Side-chain substitutions in a nanobody against an archaeal DUF4258 protein

The site on this archaeal DUF4258 domain-containing protein posed a problem of mixed chemistry. Its strands and adjoining loops placed leucine, valine and tyrosine side chains among lysines, asparagines and a glutamate, so a binder had to cover nonpolar surface while accommodating the charged and polar groups beside it.

Target sequence: MIYLYIPRYLFGQGRKILLSSHALQRADQRRISIELVRNALLCGKCEKTGKNSLRFCKRFRKGIVVCVAVQKNEVILVKTVEWKKS

Starting nanobody (VHH): QVQLQESGGGLVQPGGSLRLSCTASESIDGLVAVGWYRQISGKERELVARILIEPDEPDYSDSVKGRFTITRDNTKNTVYLQMNSLKRGDTAVYYCNALVDKDDDLEDIWGQGTQVTVSS

Predicted starting complex, target first:
Amino acid sequence: MIYLYIPRYLFGQGRKILLSSHALQRADQRRISIELVRNALLCGKCEKTGKNSLRFCKRFRKGIVVCVAVQKNEVILVKTVEWKKS
Amino acid sequence: QVQLQESGGGLVQPGGSLRLSCTASESIDGLVAVGWYRQISGKERELVARILIEPDEPDYSDSVKGRFTITRDNTKNTVYLQMNSLKRGDTAVYYCNALVDKDDDLEDIWGQGTQVTVSS
């Protein structure tokens, strides 16, 4: 299993964002480039959607990229990447 | 079911050294991070040191940087914590932890803990 590692400061602490090969494969299937995914995770708006759930959103020319993630022990694991549905 | 076994705790004088070991009962599929937390009496469990499996990078709390070193031996499913220049404030129960990606969710595996006491 291969992870891309993205450090980001969130909620007053340094966090480690992991982007799995599964999440990358899903992004590729949905025509979302790794560059857009990485930018959404680094620079996108982060909001809590549950106790251990996070969402990252970033608008690009082609649409809004949404990354859904879970967090535990200052580690964030990206579960899925998709274009926002309207 | 994977189990974590700690060893190496004990009593040591200030300025002394200890080496903790943590061995997994088998190879862990989906391992994300492995390392050590500690619980100082009267406080919540806190991160000491861990290795993120990819990019295989150590992550230390500020209180132990420069004094503690975490290393991993993949051939033995073992992680080590070398603790140098120990202080009375390092007295705690030290727990091994593995953070695991299981079906796109994060789960903990904890050891039983080993006592480290720094006292003259």

Residues are numbered sequentially along each chain, without an antibody numbering scheme. All structures and outcomes came from calculation, and none from experiment.

In the starting model, binder V32 in CDR1 lay against target L18, and L52 in CDR2 against target Y5 and K16. CDR3 covered the target stretch from V70 to K79. Each candidate was built on the running best and compared with it, and its substitutions were discarded unless it took that place.

The first candidate, D104→V in CDR3, was predicted to be tolerated, with essentially no change. The aspartate had rested against target K79, whereas the valine only grazed target V70, and the backbone of binder K102 gained a hydrogen bond to K79. The acidic side chain therefore seemed dispensable. The starting design remained the running best.

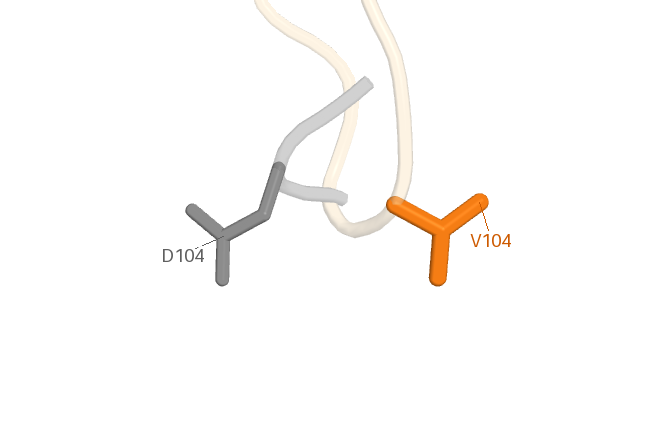
D104→V with the old binder overlaid on the new pose, the old side chain gray and the new one orange; target residues, blue in other close-ups, are too distant to be drawn. The close-ups each come from a single predicted structure, whose polar contacts are dashed; the discussion ignores those that don't recur across predictions.

R50→H in CDR2 with L106→D in CDR3 came out behind in the prediction. R50 had hydrogen-bonded to the backbone of target N73, and L106 had nestled among target V70, Q71, K72, V75 and L77. The candidate had no reliable pose, but histidine might have lacked the reach, and aspartate would have put a charge on largely nonpolar surface.

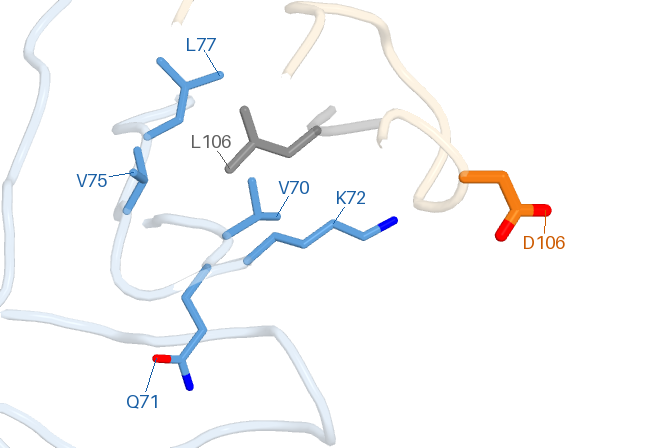
L106→D overlaid on the earlier design's pose, with target V70, Q71, K72, V75 and L77.

L52→E in CDR2 together with D101→R in CDR3 was predicted to bind far worse. L52 had covered target Y5 and K16, while D101 had hydrogen-bonded to target Y3 and touched L77. No convincing complex emerged. Plausibly, glutamate gave up nonpolar packing and arginine brought positive charge near target K79, though the effects could not be separated.

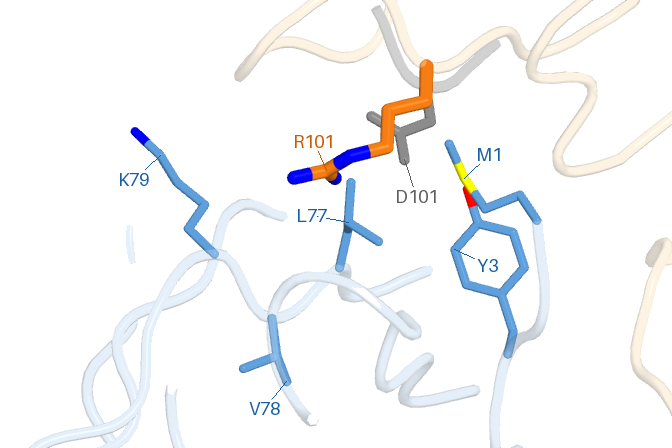
D101→R overlaid on the earlier design's pose, with target M1, Y3, L77, V78 and K79.

The pair R50→K and L106→F was strongly disfavored by the calculation. Both substitutions kept the chemical class of the original residue, yet the binder could not be placed with confidence. Lysine may have failed to reproduce the hydrogen bond to target N73, or the rigid ring may have fitted poorly between target V70 and L77.

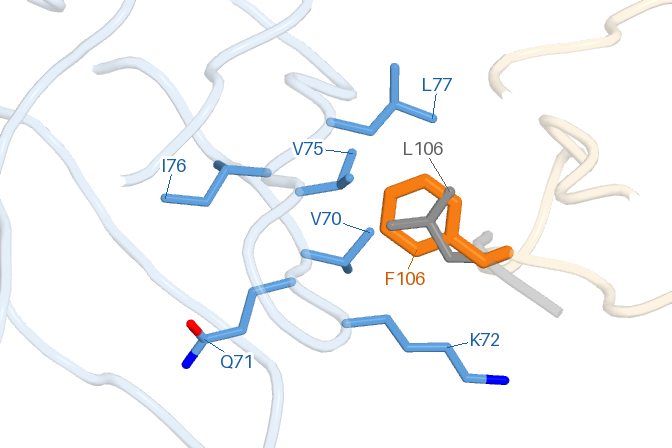
L106→F with target V70, Q71, K72, V75, I76 and L77.

Combining L106→I and D108→I in CDR3 was computed to be unfavorable. D108 had lain against target K72, formed a salt bridge with it and hydrogen-bonded to target N73. Isoleucine could supply neither polar interaction, and at 106 its branching near the backbone might have altered the fit. The pose was too uncertain to distinguish these explanations.

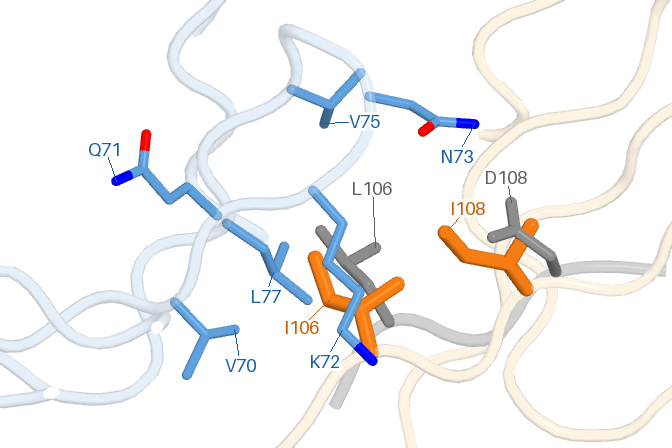
L106→I and D108→I with target V70, Q71, K72, N73, V75 and L77.

D101→Q with L106→R came out far behind in the prediction, without a dependable pose. Glutamine removed the charge from the residue that had bonded to target Y3. Arginine put a long cation where leucine had met target V70, V75 and L77, a likely mismatch with both those residues and the neighboring K72.

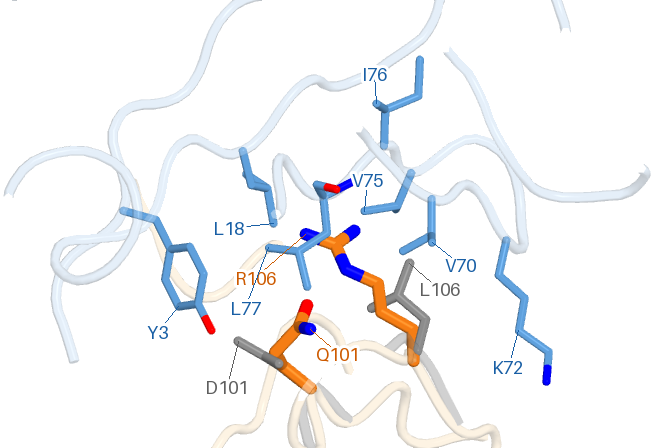
L106→R and D101→Q overlaid on the earlier design's pose, with target Y3, L18, V70, K72, V75, I76 and L77.

D104→P was predicted to bind better and became the running best. Unlike the aspartate resting on target K79, proline only brushed K79 and V70, but neighboring binder D103 gained a salt bridge to K79. Since valine had made no difference here, removing the charge seemed an insufficient explanation. Proline's constrained backbone may have shaped the loop so that D103 faced the lysine.

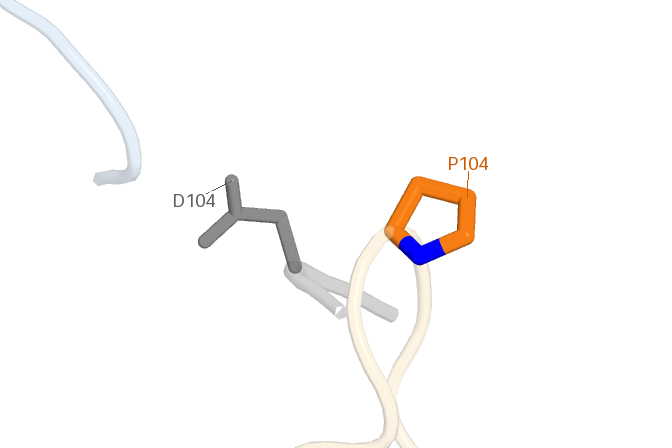
D104→P with the old binder overlaid on the new pose and no target residue near enough to be drawn.

L52→W with P104→E was predicted to be severely damaging. No trustworthy pose was obtained. Tryptophan may have been too bulky for the place leucine had held against target Y5 and K16, while glutamate would have removed any loop constraint supplied by proline, which had itself made little contact.

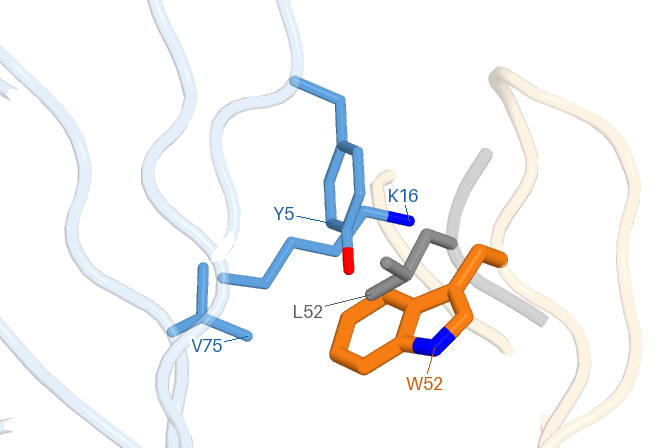
L52→W with target Y5, K16 and V75.

The calculation disfavored the single substitution D59→R in CDR2. D59 had formed a salt bridge with target K16, whereas the arginine paired with target E74. Binder R50 also turned to E74 and lost its hydrogen bond to the N73 backbone. The new ion pairs apparently did not compensate for the interactions they displaced.

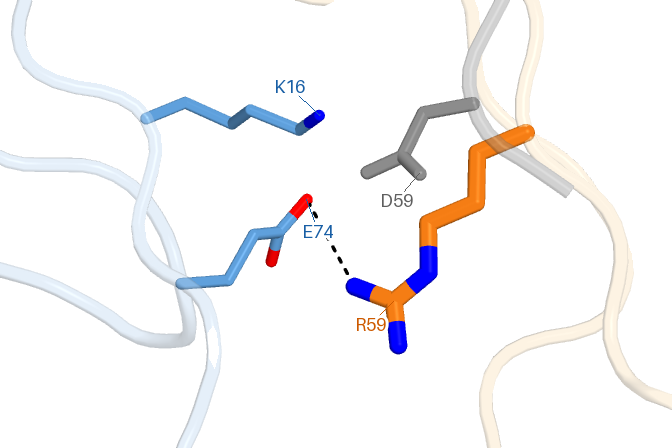
D59→R with target K16 and E74.

The CDR3 substitutions L99→N and D108→N left the candidate far behind in the prediction, and its placement was uncertain. L99 had rested on target K72 and V75, a contact for which a smaller, polar amide was probably ill suited. Asparagine at 108 could still have hydrogen-bonded to target N73 but had no charge to complement K72.

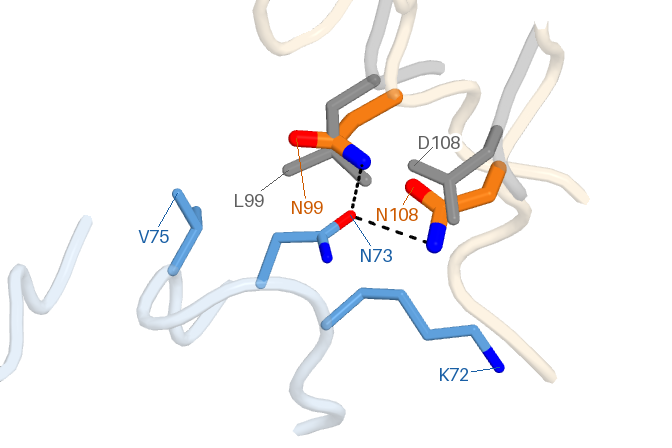
D108→N and L99→N with target K72, N73 and V75.

P55→V with E57→I, both in CDR2, was computed to be favorable, and both were carried forward. In the running best, the proline and glutamate had only skimmed target Y5. Valine now packed against Y5 and L18, and isoleucine against Y5, although binder E54 lost its contact with target Y3. Fuller nonpolar coverage of the tyrosine probably explained the gain, which could not be assigned to either substitution alone.

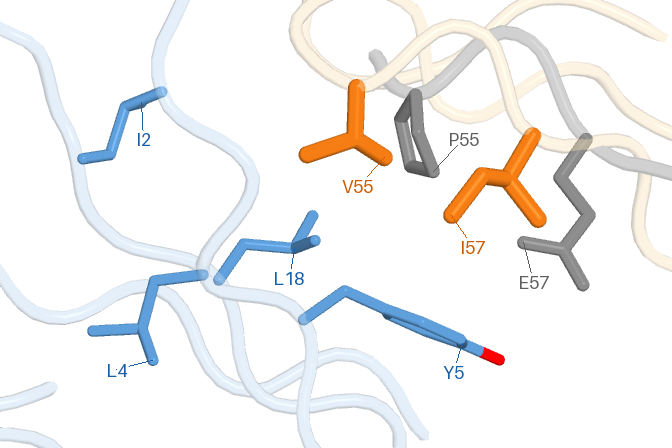
P55→V and E57→I with target I2, L4, Y5 and L18.

D29→R in CDR1 with E54→D in CDR2 came out ahead in the prediction, giving a new running best. Neither residue at 29 made a persistent target contact. E54 had hydrogen-bonded to target S21, whereas the shorter aspartate lay against target Y3, and binder framework residue Y37 gained a hydrogen bond to target N73. The binder may have settled differently, but an indirect contribution from R29 could not be excluded.

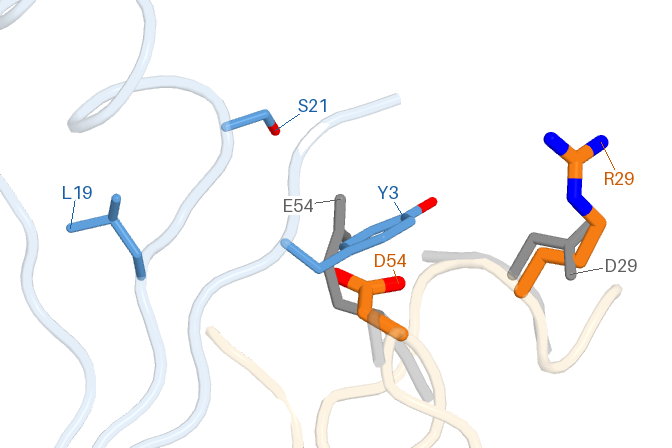
E54→D and D29→R with target Y3, L19 and S21.

L52→P with D54→S was predicted to bind much worse. Serine retained the contact with target Y3, but proline touched target L18 in place of Y5 and K16. Binder V55 lost L18 and Y37 lost its bond to target N73, while R50 gained a salt bridge to target E74. These shifts suggested that CDR2 had been rearranged at the expense of its packing.

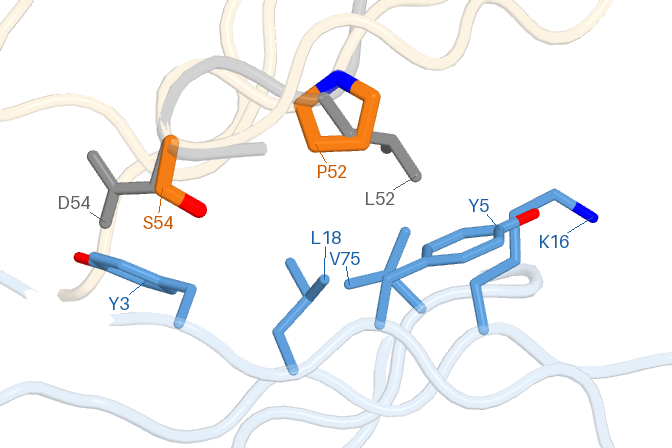
L52→P and D54→S with target Y3, Y5, K16, L18 and V75.

V32→F in CDR1 was computed to be highly unfavorable. Valine had lightly touched target L18, V75 and L77, whereas phenylalanine pressed against target I2 and L77. Binder D54 moved from target Y3 to I2, packing on it and bonding to its backbone. Binder V55 lost target L18, and Y37 lost target N73. The ring appeared to make its own contacts by displacing others.

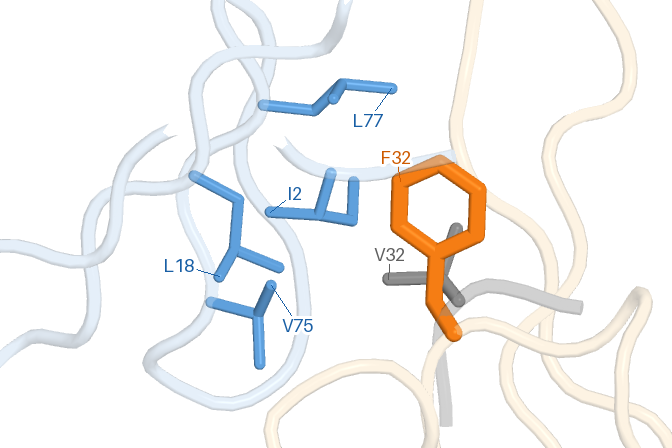
V32→F with target I2, L18, V75 and L77.

V55→Y in CDR2 with E107→Y in CDR3 was strongly disfavored by the calculation. V55 had contacted target Y3, Y5 and L18. Its replacement kept L18, reached L4 and bonded to the L19 backbone, but left both target tyrosines. Binder L52 exchanged target K16 for L18, and Y37 lost target N73. Either residue at 107 only grazed target K72, so excess bulk at 55 was the likelier, though unproven, cause.

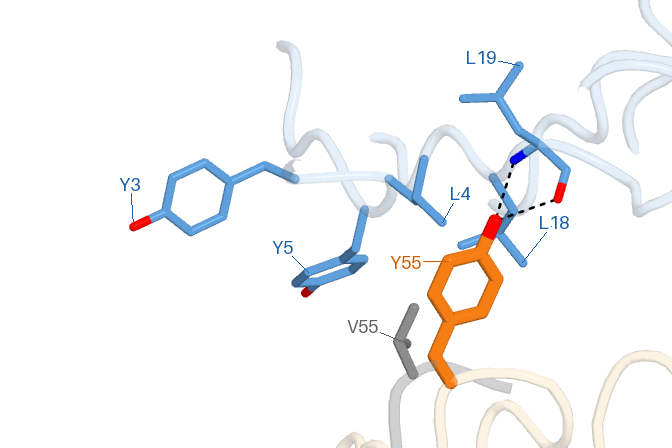
V55→Y with target Y3, L4, Y5, L18 and L19.

V32→A with D108→L fell far behind in the prediction and yielded no well-defined pose. Alanine would have reduced the light contact with target L18, V75 and L77. Leucine could neither keep the aspartate's hydrogen bond to target N73 nor complement the charge of K72. Either loss might have contributed.

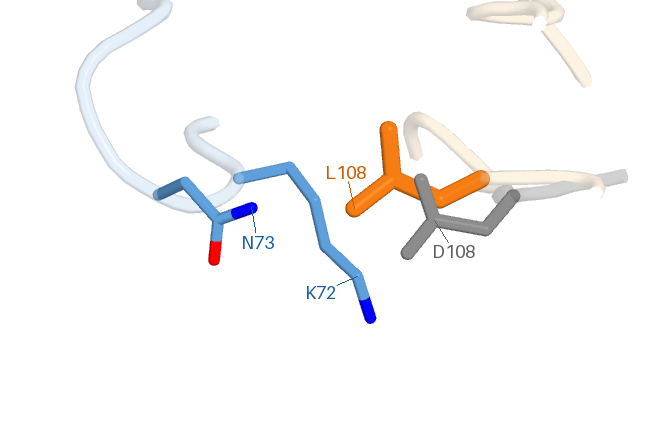
D108→L with target K72 and N73.

The best design overall carried D29→R, E54→D, P55→V, E57→I and D104→P. It was predicted to bind far better than the starting nanobody, and its interface was modelled with confidence.

Final sequence: QVQLQESGGGLVQPGGSLRLSCTASESIRGLVAVGWYRQISGKERELVARILIDVDIPDYSDSVKGRFTITRDNTKNTVYLQMNSLKRGDTAVYYCNALVDKDPDLEDIWGQGTQVTVSS

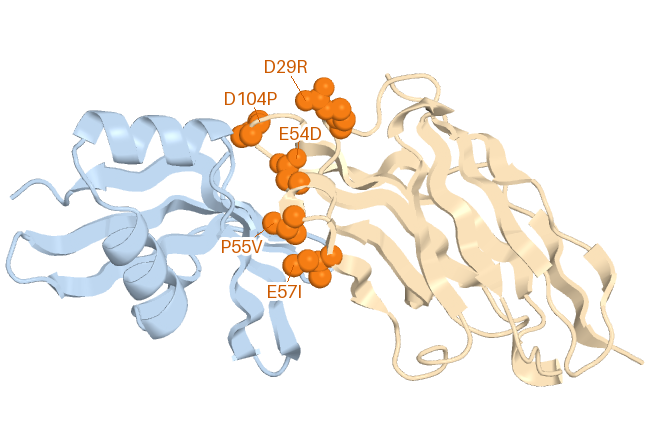
The whole final complex, with the target pale blue, the binder pale orange and side chains that differ from the start as orange spheres.

The predictions favored moderately sized aliphatic side chains over the target's nonpolar surface. Binder L52, V55 and I57 surrounded target Y5, with V55 also reaching Y3 and L18, while L99 and L106 covered target V70, K72, V75 and L77 between them. Around this packing, the calculation favored acidic residues facing the target's lysines: D59 at K16, D101 and D103 at K79, and D108 at K72. Binder Y37, R50 and D108 supplied hydrogen bonds to target N73, D54 lay against target Y3, and proline was preferred at 104, probably for loop shape.

The predictions argued against an aromatic ring at binder position 32 and against reversing the charge at 59, even though both created new contacts. With less certainty, because those substitutions came in pairs, they also disfavored aromatic bulk at 52 and 55, loss of the acids at 101 and 108, and replacement of R50 or the leucines at 52, 99 and 106.